# Side-chain swaps in a minibinder against a UspA domain-containing protein

Target, a UspA domain-containing protein: MSILVGYVPTPVGEAAVRAAVEEASLREEPLLVVNSVREGALADPTVASDDDLRRVTDAAAAAGVDCTVLQPSHRSDLAEEILDLAREHDVSRIVIGLRQRTQVGKFIMGSHAQRILLQADRPVLAVKAPDAHL

Starting binder: SLEEEFKKIMDKLYEVMYELNVPDEEGIDLIMEQQDNSEGMTPEEKLIFFTKKINEFIEKWESQ

Co-folded model of the target and the binder:
Amino acid sequence: MSILVGYVPTPVGEAAVRAAVEEASLREEPLLVVNSVREGALADPTVASDDDLRRVTDAAAAAGVDCTVLQPSHRSDLAEEILDLAREHDVSRIVIGLRQRTQVGKFIMGSHAQRILLQADRPVLAVKAPDAHL
Amino acid sequence: SLEEEFKKIMDKLYEVMYELNVPDEEGIDLIMEQQDNSEGMTPEEKLIFFTKKINEFIEKWESQ
């Protein structure tokens, strides 16, 4: 069984990957990193570069974790794609990052995170980016 | 839909946390604890369970 993490190249996505690597190392399970690309999107900032993916795979290797990276495209719904991949690969848990939203900086769970929490049939770990020190 | 109902209760949680200045960690910890405690539930059962726990959390904070 493997750990699945949804990754975007942002501070929250990096925090999610760090937590997923630690979880995979502790459980002695491989890591599946998913960077989903919206179909037809041009210059999408959520697309991980080759350098981003090398940094992720290097971090996993340093922790002794076997890592596979997928960059699928999705037409309409990132949460459904994450849930589908989790079922397809029979993952032991899903790791997702939590975004900070609003002008006031209060923390909220976005619609994709809420959908994953509600619809997942396996454990979900949600990770907040560390404050101020990144 | 179940997702719309879940969004309503989550929005209520965030509104109350903002009004009462509840630390973000309290809300995150609540949701993660209930995710663990709802293992094996259907999405419909999870909605009922989360709604109950979120309302109990809100009442606790409003009573202080």

All structures and binding outcomes here were predicted by computation, not measured.

## 1. E3D, I28E and M32I

In the binder's first helix, E3 formed a salt bridge with target R115. In its second, I28 touched target L98, F107 and K128, and M32 touched L125 and A126. Judged against the starting parent, these swaps conferred greatly diminished predicted binding.

No reliable bound structure emerged. A shorter acid may have strained the salt bridge, but the swaps' effects could not be separated.

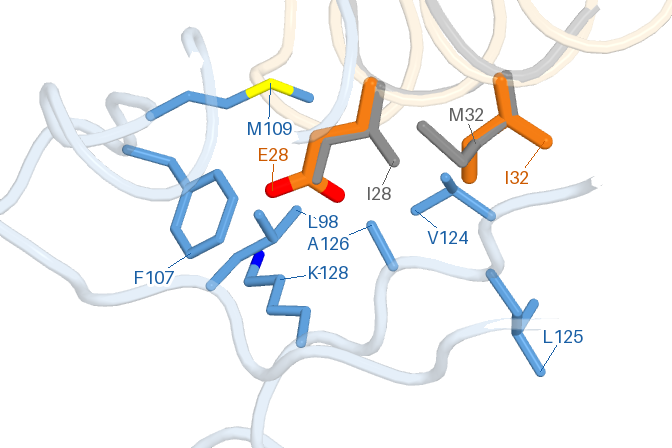
Binder M32I and I28E overlaid on the parent's pose near target L98, F107 and A126, with old side chains gray, new ones orange and target residues blue. These views use one predicted model apiece and draw its polar contacts as dashes; the description keeps to bonds found in a majority of the models.

## 2. F6I, Y18F and I28R

On the first helix, binder F6 lay against target Q114 and L118, and Y18 against V104; binder I28 met target L98, F107 and K128. The triple mutant was predicted to grip the target far less tightly.

Its placement was uncertain. Losing the F6 ring or bringing arginine near target K128 could have contributed.

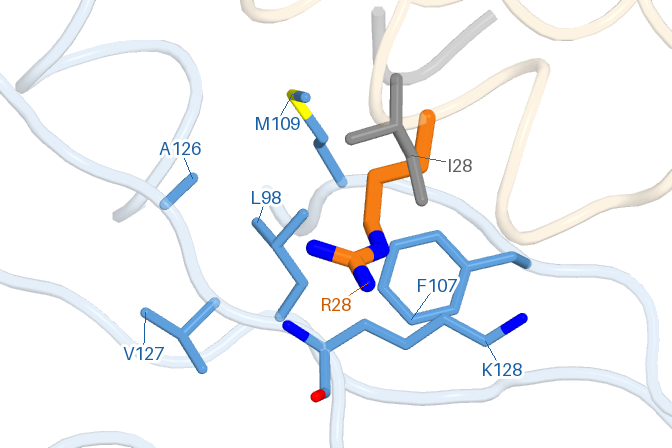
Binder I28R on the parent's pose, near target L98, F107 and K128.

## 3. I28E

This swap alone put an acid where binder I28 had touched target L98, F107 and K128. Following I28E, the modelled complex showed severely impaired binding.

No new contacts could be trusted. In this parent, a carboxylate was probably a poor substitute for hydrophobic packing.

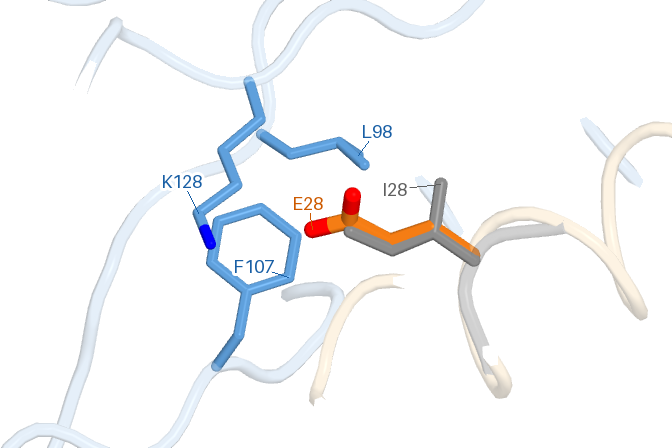
Binder I28E on the parent's pose, beside target L98, F107 and K128.

## 4. Y18E and I28E

Here I28E was paired with a second acid, replacing the binder tyrosine that touched target V104. With both introduced, predicted affinity fell sharply, and the starting binder remained the parent.

The mutant had no dependable placement, so Y18E apparently could not offset I28E.

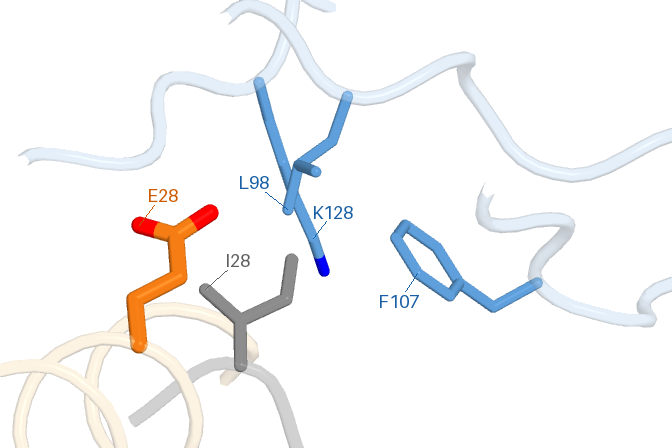
Binder I28E with target L98, F107 and K128.

## 5. E3K, F6Y and D24E

Binder E3 paired with target R115, and F6 touched target Q114 and L118. Second-helix D24 hydrogen-bonded to the target's F107 backbone and paired with its K128. After these swaps, the binder was expected to bind much more loosely.

The interface was unresolved. Repulsion between binder K3 and target R115 was one plausible cause.

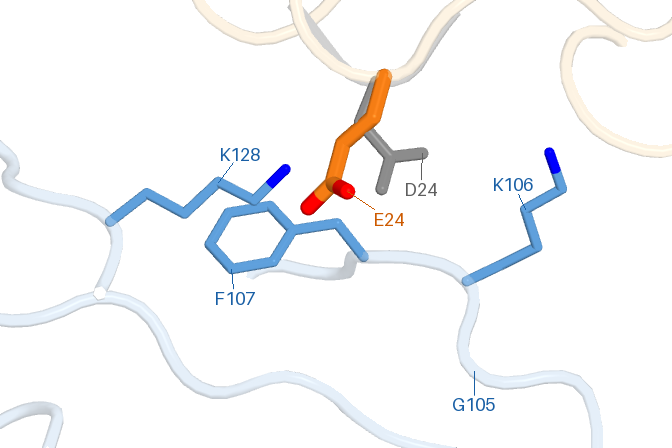
Binder D24E on the parent's pose, near target K106, F107 and K128.

## 6. Y18E, I28E and D36A

Binder Y18 touched target V104, and I28 touched target L98, F107 and K128, while second-helix D36 made no lasting target contact. Compared with the parent, these swaps conferred improved predicted binding, and all three were carried forward.

E18 formed a salt bridge with target K106, and E28 lay against target F107 and K128. Elsewhere, binder E3 hydrogen-bonded to target Q119, D29 paired with target K128, and E39 met target P123.

Only D36A separated this mutant from mutant 4, so it made the difference in this background. Direct contacts did not explain why, since A36 had no steady partner either. Alanine may have stabilized the helix or eased crowding of negative charge.

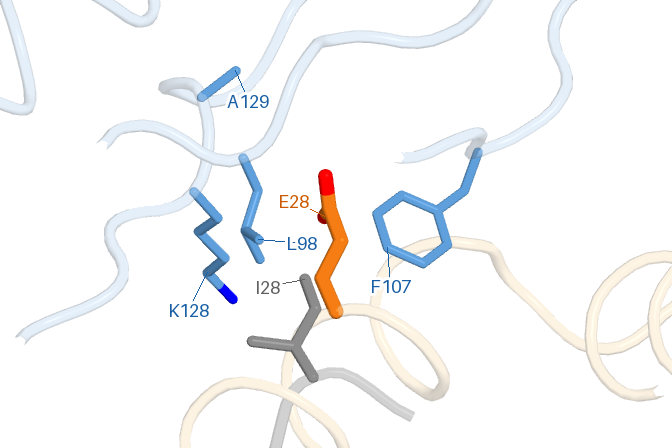
Binder I28E among target L98, F107, K128 and A129.

## 7. F6W, D24L and D29E

Binder F6 faced the target helix bearing Q114 and L118. D24 touched target K106 and bonded to the F107 backbone, while second-helix D29 paired with target K128. This form of the binder was predicted to grip far less tightly.

No convincing complex emerged. Leucine could not supply aspartate's side-chain hydrogen bond, though the larger ring or longer acid might also have interfered.

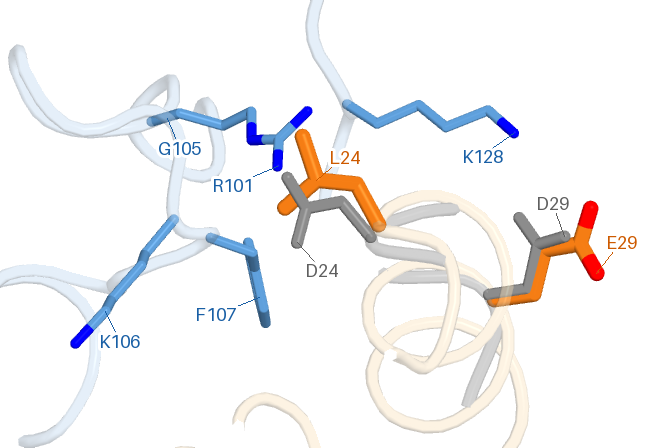
Binder D24L and D29E on the parent's pose, near target K106, F107 and K128.

## 8. Q35I

Q35, in the binder's second helix, rested against target L117 and V124. Following Q35I, the modelled complex showed improved binding, and this mutant became the parent.

I35 kept both partners, while binder F6 and F50 gained contact with target L117. A hydrophobic side chain probably suited this nonpolar patch, where a target helix met a strand, better than a polar amide did.

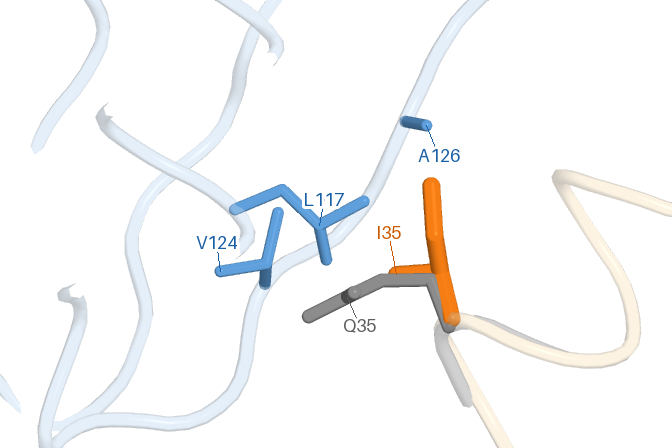
Binder Q35I beside target L117, V124 and A126.

## 9. M10V

M10 reached from the binder's first helix to target M109 and Q114. After M10V, the binder was expected to bind much more loosely.

Its position was unclear. Valine may have been too short to fill the space, and its β-branched shape is less favorable in helices.

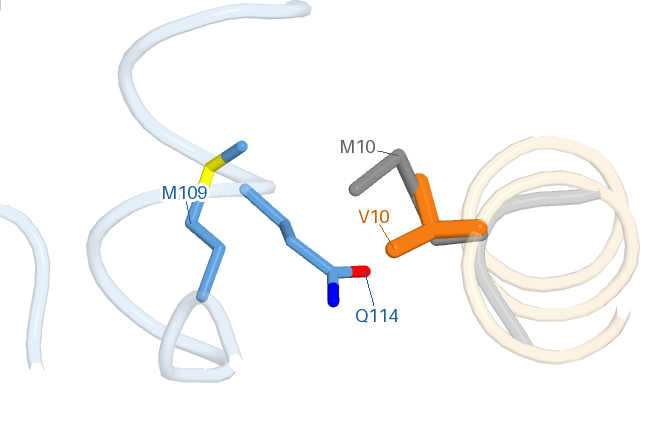
Binder M10V on the parent's pose, with target M109 and Q114.

## 10. F50T

F50, in the binder's third helix, touched target L117. With F50T introduced, computed affinity dropped steeply.

No trustworthy interface remained. A small polar threonine probably could not cover the leucine as the ring had, and may also have loosened the binder's own packing.

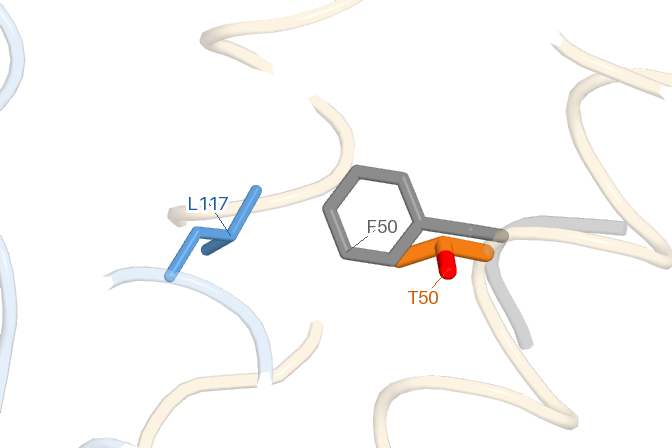
Binder F50T on the parent's pose, beside target L117.

## 11. L2F, E18A and E28Q

First-helix L2 and E18 only grazed target L118 and K106, respectively, while binder E28 lay against target F107 and K128. After these swaps, much looser binding was predicted.

The mutant could not be placed reliably. Removing acids near two target lysines may have cost electrostatic attraction, although L2F could also have mattered.

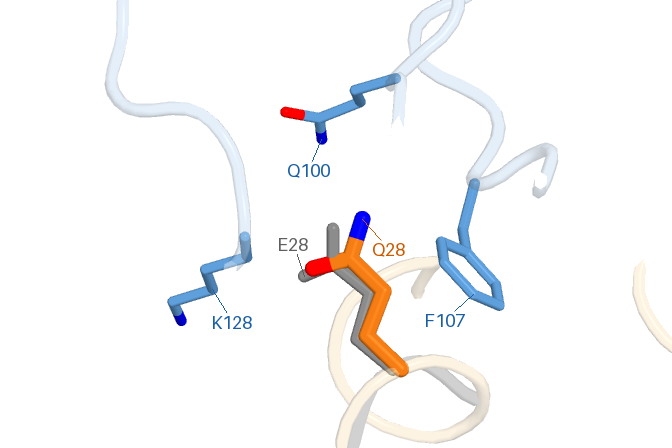
Binder E28Q on the parent's pose, near target Q100, F107 and K128.

## 12. P43N

P43, at the start of the binder's third helix, touched target L118 and Q119. Judged against the parent, P43N conferred greatly diminished predicted binding.

The new contacts were uncertain. Proline likely offered both a compact nonpolar surface and a rigid helix start, which asparagine could not match.

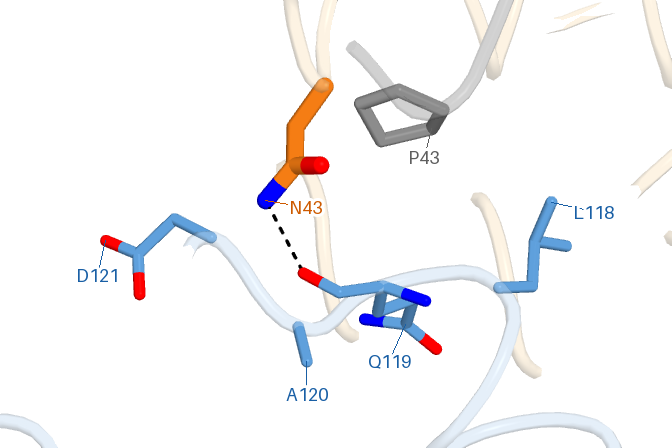
Binder P43N with target L118, Q119, A120 and D121.

## 13. D24L and I35R

Binder D24 touched target K106 and bonded to the F107 backbone; binder I35 covered target L117 and V124. The double mutant was predicted to hold the target far less tightly.

No credible arrangement emerged. Arginine would have brought charge into a nonpolar patch, and leucine would have forfeited a hydrogen bond; either might have been responsible.

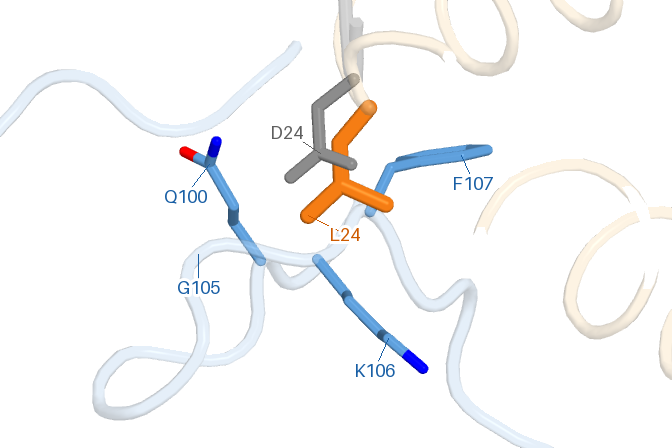
Binder D24L on the parent's pose, near target G105, K106 and F107.

## 14. Y14A and I31L

First-helix Y14 touched target F107 and I108 and hydrogen-bonded to the M109 backbone. Second-helix I31 also met target F107. Following these swaps, the modelled complex showed improved binding, and both passed into the parent.

A14 only brushed target F107 and I108, while L31 stayed against F107. Binder M17 gained contact with target F107, and E28 with target L98. Removing the tyrosine may have let the target loop settle differently, or leucine may have fitted better; neither swap was tested alone.

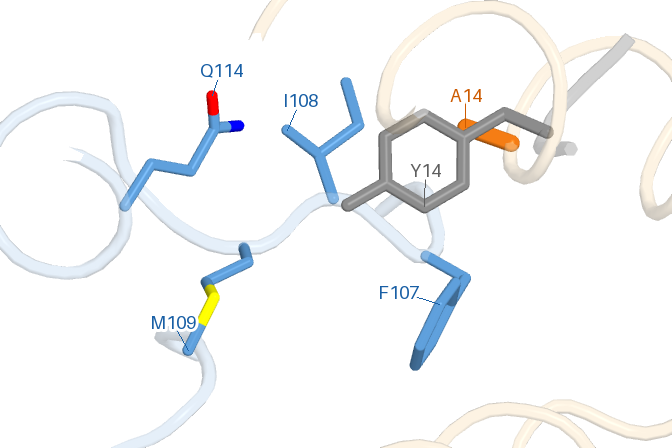
Binder Y14A near target F107, I108, M109 and Q114.

## 15. I35F and L47P

Binder I35 sat against target L117, V124 and A126, while third-helix L47 skimmed target L118. With these swaps introduced, predicted affinity fell sharply.

The bound geometry was uncertain. Proline within the helix probably disrupted its backbone, so phenylalanine's own fit could not be judged.

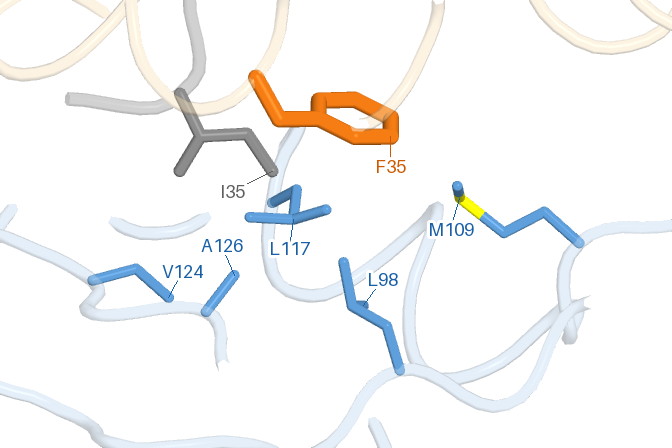
Binder I35F among target L117, V124 and A126.

## 16. E3Y, F6N and K7Y

Along the binder's first helix, E3 paired with target R115, F6 covered target Q114, L117 and L118, and K7 lightly touched Q114. After these swaps, the binder was expected to bind far more loosely.

No dependable contacts emerged. Losing a salt bridge and aromatic packing together was a likely cause.

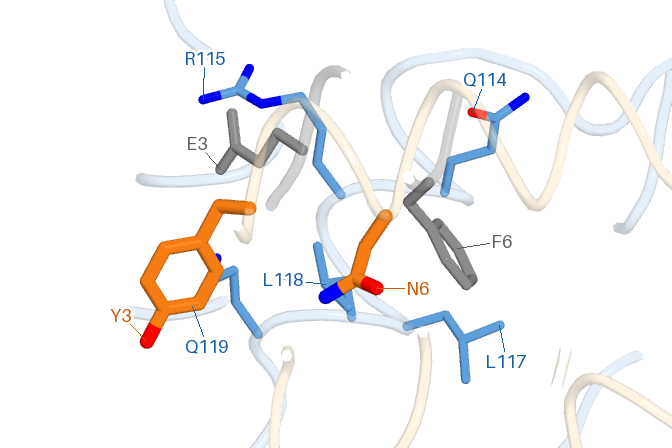
Binder E3Y and F6N on the parent's pose, facing target Q114, R115, L117 and L118.

## 17. L13F and S38N

First-helix L13 made only glancing contact with target F107, as did second-helix S38 with target L117. Relative to the parent, these swaps conferred much weaker predicted binding.

Neither new residue held a steady target contact, although binder K46 gained a hydrogen bond to the target's L118 backbone. These small changes did not explain so large a loss.

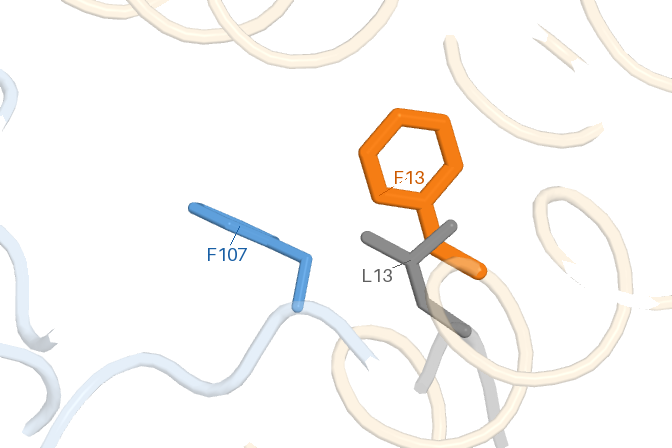
Binder L13F with target F107.

## What the predictions favored

The best design was mutant 14, carrying Y14A, Y18E, I28E, I31L, Q35I and D36A. Its predicted binding was far better than that of the starting binder.

Final sequence: SLEEEFKKIMDKLAEVMEELNVPDEEGEDLLMEQIANSEGMTPEEKLIFFTKKINEFIEKWESQ

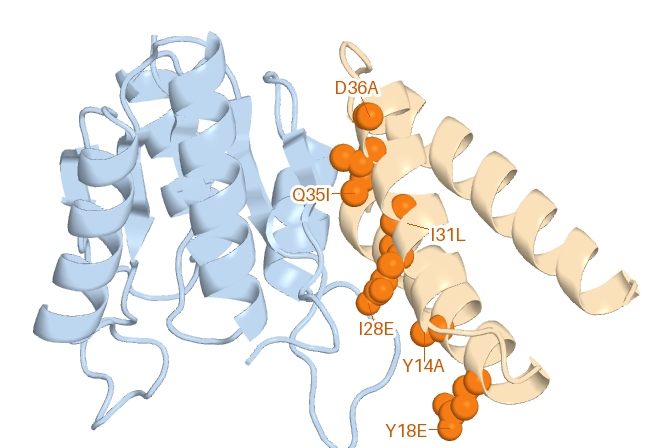
The whole final complex, with the target pale blue, the binder pale orange and side chains that differ from the start as orange spheres.

The predictions favored nonpolar cover for target L117, L118 and V124, supplied by binder F6, I35, P43 and F50, with a long M10 against target Q114. A second patch placed binder M17 and L31 against target F107, and M32 against target L98 and A126. Position 14 needed no aromatic ring, at least alongside L31.

Polar contacts bordered this packing. Binder E3 and D29 paired with target R115 and K128, and binder K46 bonded to the target backbone at L117 and A120. Acids at binder positions 18 and 28 were favored only in combination with A36, so a nearby target lysine was not reason enough to add one.

The predictions argued against smaller or more polar replacements for binder M10, P43 and F50. Less certainly, because those swaps came in groups, they also disfavored replacing E3, F6 or D24, putting charge at position 35, or placing proline inside the third helix.